# Mutating a minibinder against a bacterial CULT domain

The target was a bacterial CULT domain-containing protein, and the starting binder was a helical miniprotein of 64 residues.

Target sequence: MGGREASATRPAPRSARRAPPGGRESGGPQAGPGPGAARLAAEEPWIRCRACGAGVARGADRIAVGGRHRHRFANPYGIVFEIGCFAAADGCLAVGRPTEEFTWFSGHAWQVGVCAACRTHLGWRFASAAGGCFFGLILERLVEPPAA

Starting binder: NQDVWDEMLRLVRKNRKEAIALLREYGMEIKDDDDPERLVRWAFQLMAGSREVRERVKRALGIQ

Predicted complex (target, then binder):
Amino acid sequence: MGGREASATRPAPRSARRAPPGGRESGGPQAGPGPGAARLAAEEPWIRCRACGAGVARGADRIAVGGRHRHRFANPYGIVFEIGCFAAADGCLAVGRPTEEFTWFSGHAWQVGVCAACRTHLGWRFASAAGGCFFGLILERLVEPPAA
Amino acid sequence: NQDVWDEMLRLVRKNRKEAIALLREYGMEIKDDDDPERLVRWAFQLMAGSREVRERVKRALGIQ
């Protein structure tokens, strides 16, 4: 268990789901009685980068890690982050080589995560040797969608 | 997709002594021969701090 820093790692394996930042996912190909099912999936709003407004993640991507979605950690410099854990973050790019140095999540290496559109530091991707991965995103650098 | 990372690598290589000195000042154990990517990684994490610290990092790396 390292110091007070966490880091991002590689993007989650979201099966090639393409999500242009700021875009809305448009409906599935279902031939049902109308666009209902595809429309409902496409209507899930983005959680956005506070700096530029681009879509970063979706509410459905939230997960608990270690029993909690939200975590509060400090890095070795003493800088405190409150992060939310996400299984996928299509608008967040993991950059650089992974490292376990001072990782907050034992067994997970991290990469810095930046906004795909504006490159603002948004958090980290964490990947374990066992194959699991997730993003820890700095909550104050995100904008939650309004309750719709 | 790594344009910001590659730019930081370039800047750290160009301003290596300044980068090392700054990271050491803030308490990181940095060896003279540490991988430039490690320098970028920890400079990035330092820039997450206060505005004053962020500006110091930018000056050390020659960032406009």

The site on the target combined strand residues, including I79, F81, V95, W110, V112 and W124, with loop residues such as P76, Y77, R97, E101 and H121. It offered aromatic and aliphatic surface alongside charges of both signs. The binder faced it mainly with helix 3, joined by parts of helices 1 and 2 and nearby loops.

All structures and binding effects were computed, and none was measured. Each candidate was made from the baseline, the best design up to that point, and compared with it. Mutations always refer to the binder, and every residue discussed with a number of 75 or above belongs to the target.

## 1. G49S

With G49S present, the binder's predicted hold on the target loosened sharply. G49, in the loop after helix 3, had only grazed the target's I79. Serine made fuller contact with I79, but the binder's Q45 came away from W110. Glycine allows backbone angles that other residues resist, so serine may have strained the end of the helix. The starting design remained the baseline.

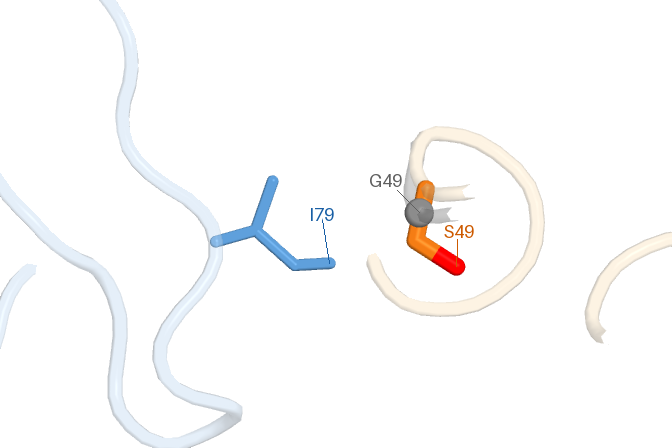
G49S beside the target's I79, with the old side chain in gray, the new one in orange and target residues in blue. In every panel, a dashed line is a polar contact in that particular model; only those that persist from model to model count as bonds in the text.

## 2. Q2S/F44Y

As a variant of the baseline, Q2S/F44Y was predicted to bind about equally well. Q2 had brushed the target's V95 and G96, whereas serine found no lasting partner. On helix 3, Y44 kept the phenylalanine's contacts with V112 and H121 but not V114, and the binder's Q45 moved its hydrogen bond from W124 to N75. The pair seemed tolerated but was not carried forward.

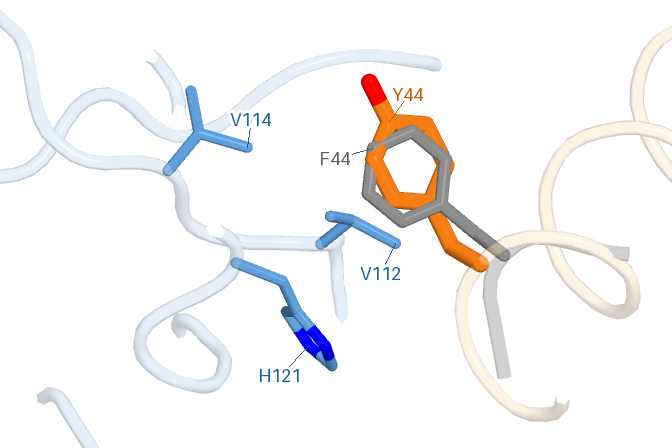
F44Y with the target's V112, V114 and H121.

## 3. D35P/R41K

On the computed evidence, D35P/R41K may well have bound far less tightly than the baseline. No reliable complex emerged. D35, in a binder loop, had formed a salt bridge with the target's R97, while R41 had hydrogen-bonded to the R97 backbone and lain against T99 and W110. Proline removes a charge and lysine lacks arginine's flat guanidinium group, so either could have been responsible.

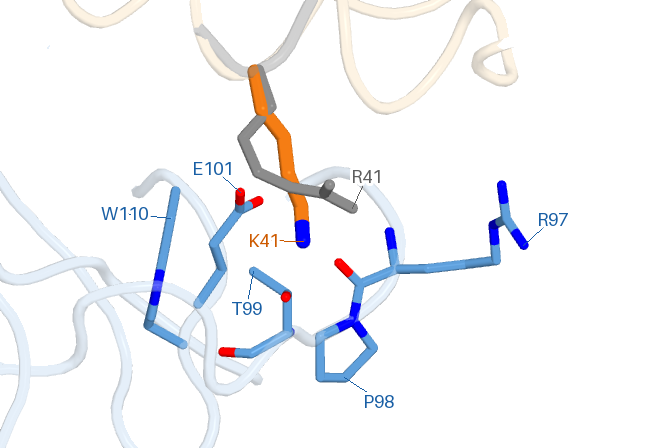
R41K overlaid on the baseline pose, near the target's R97, T99, E101 and W110.

## 4. D35L

The verdict on D35L was that predicted binding weakened. Leucine is close to aspartate in size but uncharged, and it replaced the salt bridge to the target's R97 with no consistent contact. This loop position appeared to contribute through charge, so the aspartate stayed.

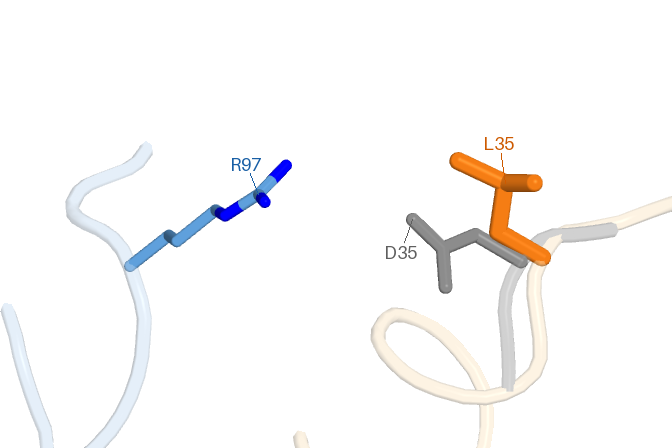
D35L and the target's R97.

## 5. Y26E

Y26E was flagged as probably looser than the baseline in the prediction. Y26, on helix 2, had rested against the target's Y77. Glutamate still reached that ring, but the binder's F44 lost touch with H121. A carboxylate is likely a poorer neighbour for an aromatic face than another ring would be.

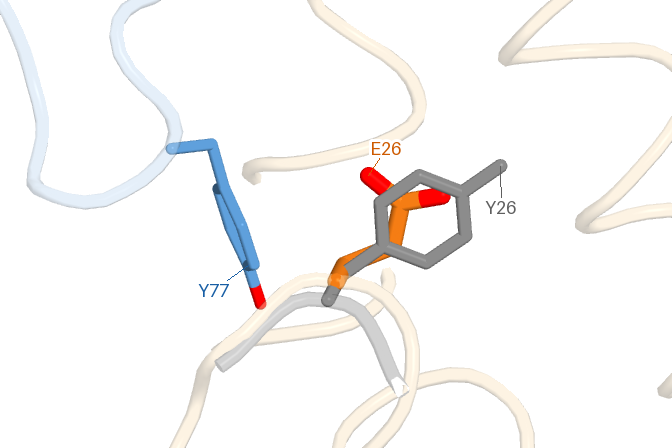
Y26E next to the target's Y77.

## 6. L46F

Once L46F was in place, the modelled grip slackened greatly. L46, on helix 3, had touched the target's Y77, and phenylalanine added I79. Elsewhere the binder gained contacts from V4 to V114 and from R38 to E101, but Y26 left Y77, W42 lost its backbone hydrogen bond to Y77, and Q45 left W110. R41 also came close to the like-charged R97. The larger ring seemed to crowd the residues gathered around Y77.

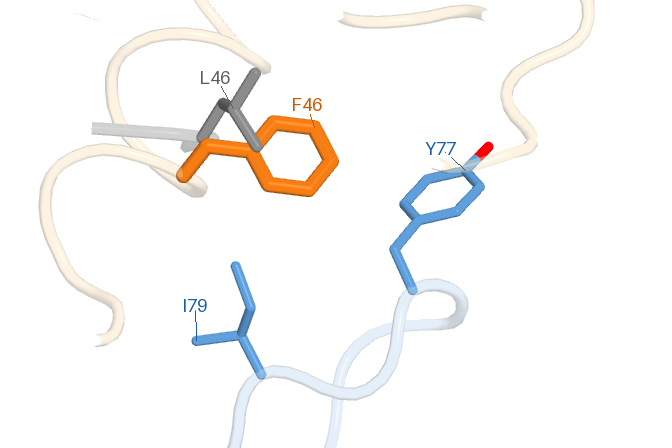
L46F with the target's Y77 and I79.

## 7. V4S/E37D

Relative to the baseline, V4S/E37D was an equally effective binder by prediction. Serine on helix 1 touched the target's R119 as valine had. On helix 3, the shorter D37 lost the salt bridge to R97 but still lay against that residue and hydrogen-bonded to its backbone. That salt bridge therefore looked dispensable in this pairing. The baseline did not change.

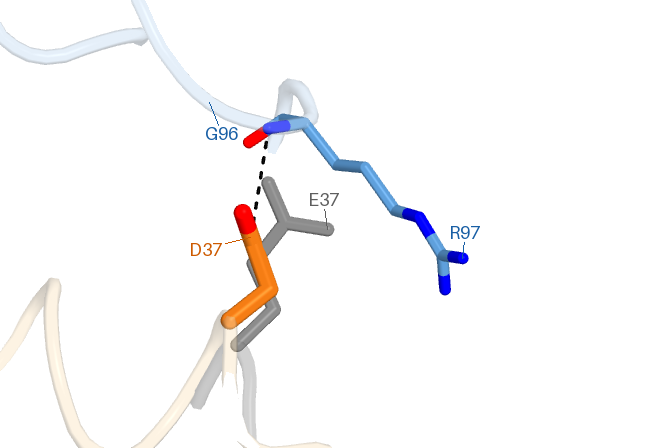
E37D beside the target's G96 and R97.

## 8. M28L

Taken alone, M28L may well have bound much less tightly, according to the prediction. M28, in a binder loop, had spanned the target's P76 and Y77. Leucine reached only Y77, and the binder's F44 slipped off V114. Both side chains are hydrophobic, so methionine's longer, unbranched shape was the likely difference.

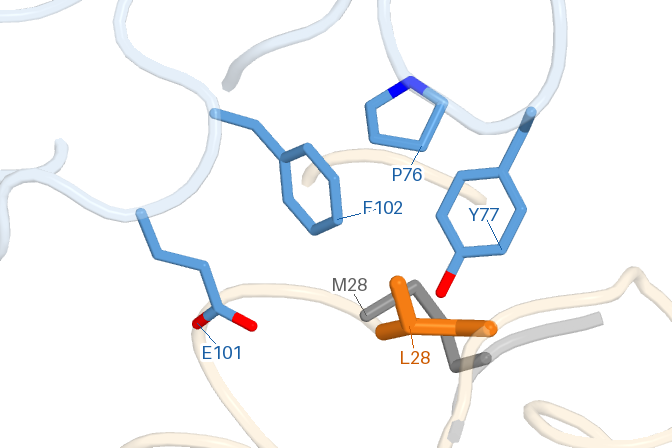
M28L among the target's P76, Y77, E101 and F102.

## 9. E37I/R41Q

For E37I/R41Q, the result was far poorer predicted binding. The variant could not be placed on the target with any certainty. Both original helix 3 residues had hydrogen-bonded to the backbone of the target's R97. Isoleucine's side chain cannot do so, and glutamine is shorter than arginine and neutral. Their separate effects were unresolved.

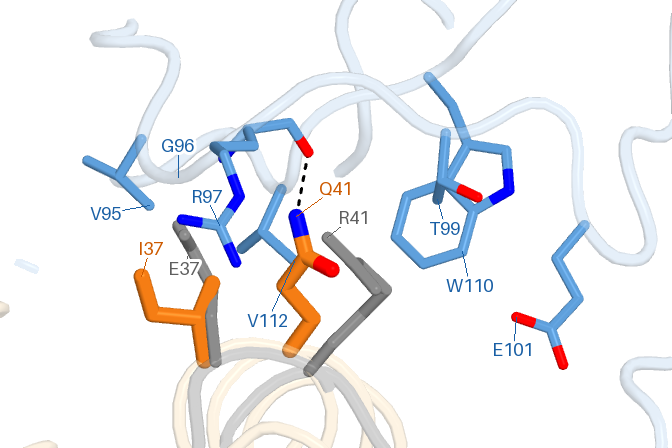
E37I/R41Q with the target's G96, R97, T99 and W110.

## 10. W42F

W42F registered as probably much looser in the computed comparison. W42, in helix 3, had touched the target's P76, Y77, E101, F102 and W110 and hydrogen-bonded to E101. Phenylalanine kept only Y77, including the backbone hydrogen bond, and F102. The binder's M28 gained F102, but Q45 lost W124 and F44 lost V114. The indole's breadth and its NH donor both plausibly mattered.

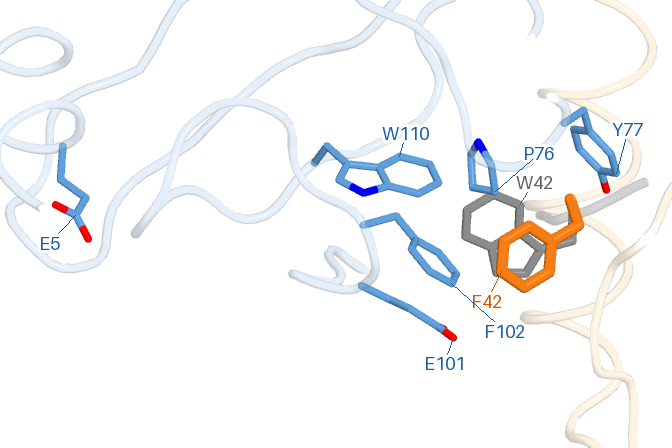
W42F surrounded by the target's P76, Y77, E101, F102 and W110.

## 11. W5V/W42M

With W5V/W42M present, the expected hold on the target fell steeply. No dependable binding geometry was found. W5, on helix 1, had covered the target's V95, G96 and V112, while W42 had filled the region between Y77 and W110. The smaller replacements presumably left both patches underfilled, though neither mutation could be blamed individually.

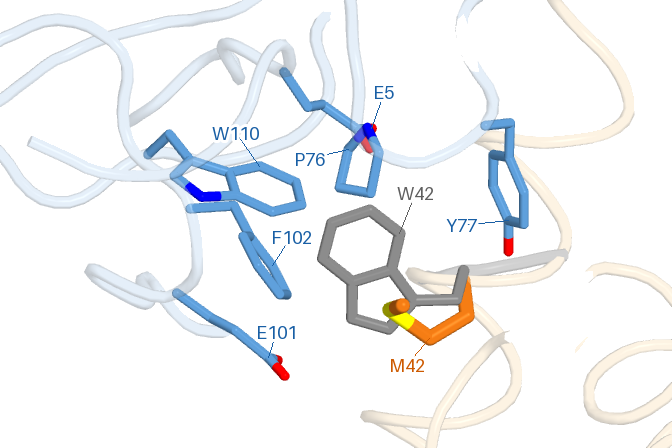
W42M overlaid on the baseline pose, with the target's P76, Y77, E101, F102 and W110.

## 12. R38H/L46H

As a variant of the baseline, R38H/L46H was a far weaker predicted binder. Its position on the target was left uncertain. Histidine is short and mostly neutral, an unlikely substitute for R38 in the salt bridge with the target's E101. At position 46 it put a polar ring where leucine had met Y77. Either change might have done the damage.

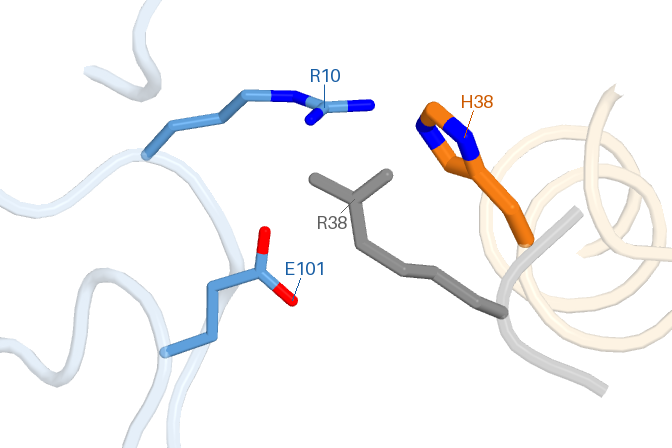
R38H and the target's E101.

## 13. A48E

On its own, A48E may well have bound more tightly than the baseline, going by the prediction. A48, at the end of helix 3, had touched only the target's F81. Glutamate kept F81, extended to I79 and H121, hydrogen-bonded to H121 and formed a salt bridge with R141. It appeared to reach polar partners that a methyl group could not. The A48E variant became the baseline.

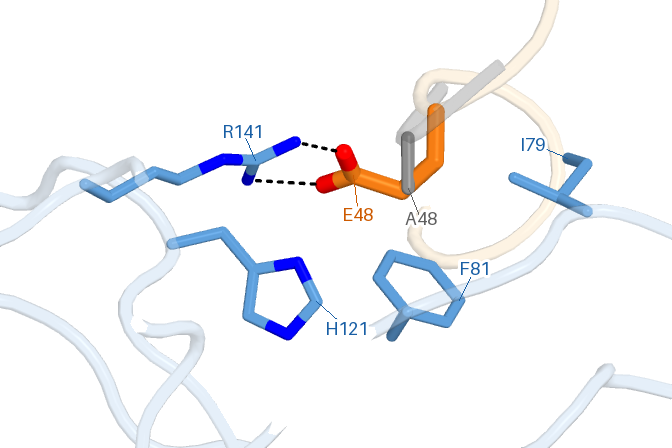
A48E with the target's I79, F81, H121 and R141.

## 14. E37A

The verdict on E37A was a large drop in predicted binding. No trustworthy complex was obtained. E37 had lain along the target's G96 and R97, engaging both the backbone and the charge of R97. Since aspartate had been tolerated in candidate 7 without the salt bridge, the backbone hydrogen bond and close fit were probably the more important losses.

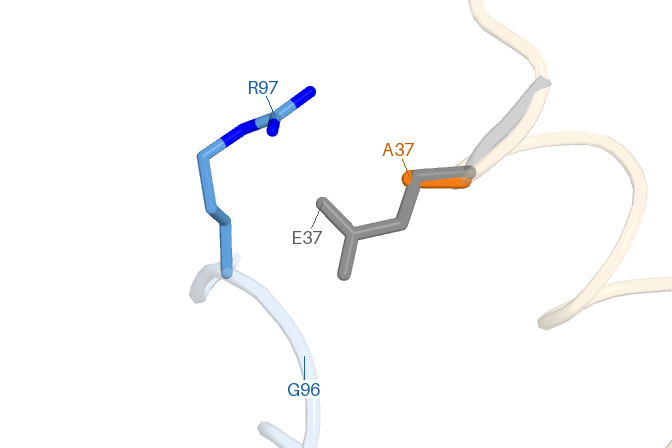
E37A overlaid on the baseline pose, beside the target's G96 and R97.

## 15. E37R/R41H

E37R/R41H was flagged as probably far looser in the modelling. This variant also lacked a well-defined placement. Arginine at position 37 would bring a positive charge toward the target's R97, and histidine might fall short of R41's contacts with T99 and W110. The two effects could not be separated.

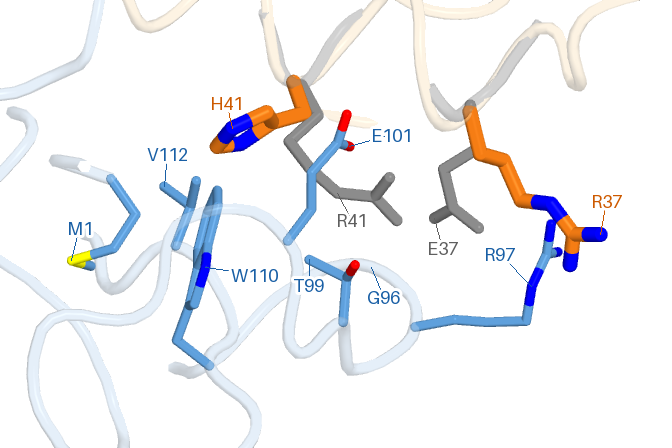
E37R/R41H overlaid on the baseline pose, with the target's G96, R97, T99 and W110.

## 16. R38N

Once R38N was introduced, the computed hold loosened markedly. The short, neutral asparagine only skimmed the target's E101, where arginine had formed a salt bridge. The binder's W42 lost its hydrogen bond to E101 as well, suggesting that R38 had helped position that glutamate for the tryptophan.

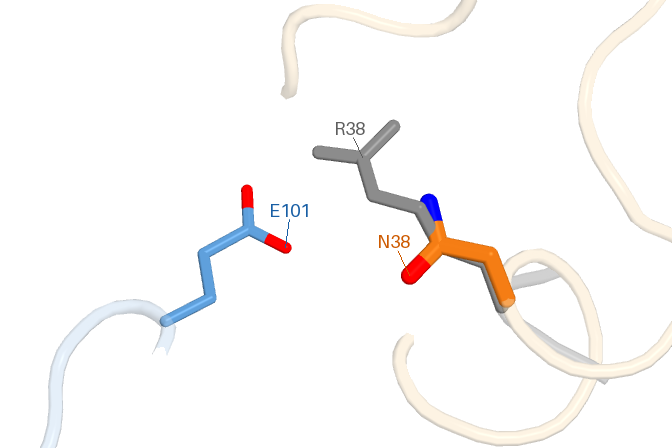
R38N facing the target's E101.

## 17. F44Y/E48N

Compared with the baseline, F44Y/E48N was a stronger predicted binder. Y44 touched the target's V112 and H121, as F44 had. N48 stayed against I79 and F81 and hydrogen-bonded to H121 and R141, so the salt bridge to R141 was evidently not required. The binder's V4 left R119, and R41 lost its bond to the R97 backbone.

The contacts did not explain the gain. F44Y had been part of a neutral pair in candidate 2, but neither mutation was tested alone. Both were carried into the new baseline.

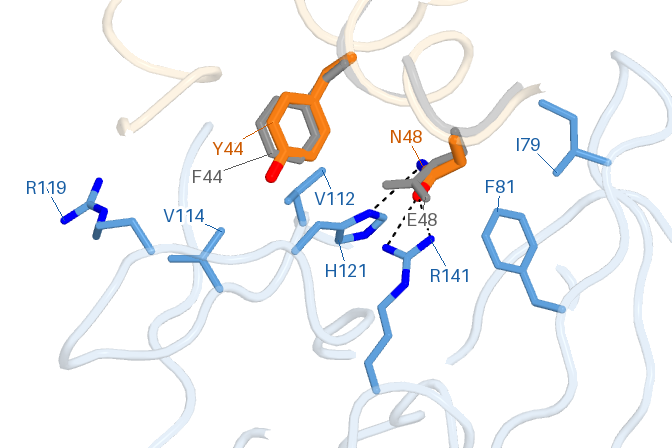
F44Y/E48N with the target's I79, F81, V112, H121 and R141.

## 18. W5G/N48Y

Taken as a pair, W5G/N48Y may well have bound far less tightly, the prediction indicated. Glycine gave up W5's cover of the target's G96 and V112 and scarcely reached V95. Y48 left I79 and F81 for T120 and H121, losing the hydrogen bond to H121 while making a backbone one with R141.

The binder's V4 picked up V95 and R119, and R41 regained the R97 backbone. However, D3 lost its salt bridge to R119, E37 left G96 and Y44 left H121. Lost bulk at position 5 and excess bulk at 48 were both plausible causes.

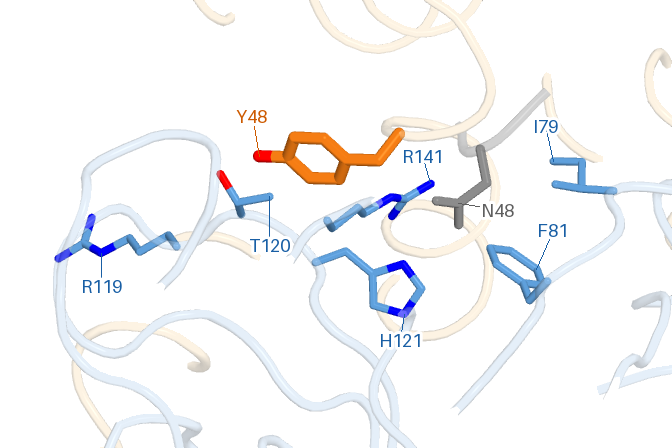
N48Y near the target's I79, F81, T120, H121 and R141.

## 19. D35H

With D35H, the result was much weaker predicted binding. The complex could not be modelled with assurance. Like leucine in candidate 4, histidine offered no negative charge to the target's R97, although the contacts did not show why this drop was larger. The baseline stood.

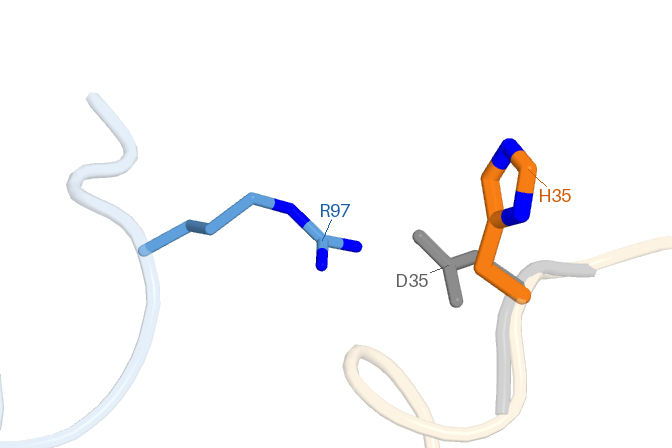
D35H overlaid on the baseline pose, next to the target's R97.

## The resulting design

The best design was candidate 17, which differed from the start by F44Y/A48N. Its predicted binding was far better than the starting binder's, and its interface was modelled with confidence.

Final binder: NQDVWDEMLRLVRKNRKEAIALLREYGMEIKDDDDPERLVRWAYQLMNGSREVRERVKRALGIQ

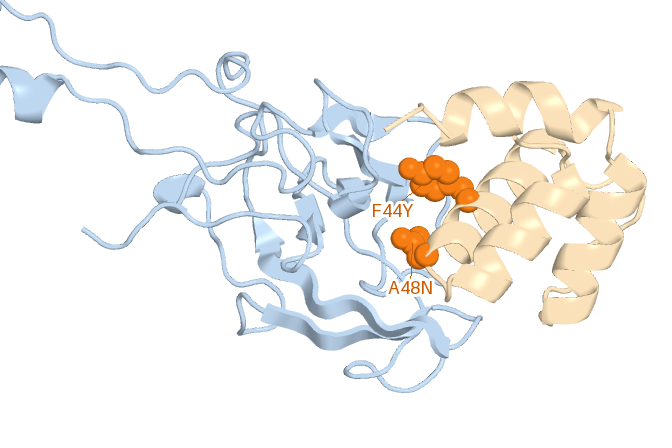
The whole final complex, with the target in pale blue, the binder in pale orange and the side chains that differ from the start as orange spheres.

## What this target wants from a binder

The predictions favored an interface built on helix 3, with tryptophan at binder position 42 filling the region around the target's Y77, E101 and W110. Around Y77, they favored tyrosine at 26, methionine at 28 and leucine at 46. Even the conservative W42F, M28L and L46F were costly. W5 covered the target's V95 and V112, but was only replaced alongside other mutations.

They also favored complementary charges: aspartate at binder position 35 and an acidic residue at 37 facing the target's R97, and arginine at 38 facing E101. R41 looked worth keeping, although it too was changed only in pairs.

The clearest room for improvement was at position 48, where a medium-sized polar side chain, glutamate or asparagine, could lie against the target's I79 and F81 while bonding to H121 and R141. Position 44 accepted phenylalanine or tyrosine, and positions 2 and 4 seemed permissive. The predictions argued against shrinking the tryptophans, crowding Y77, removing the charged side chains facing R97 and E101, or replacing G49 with serine.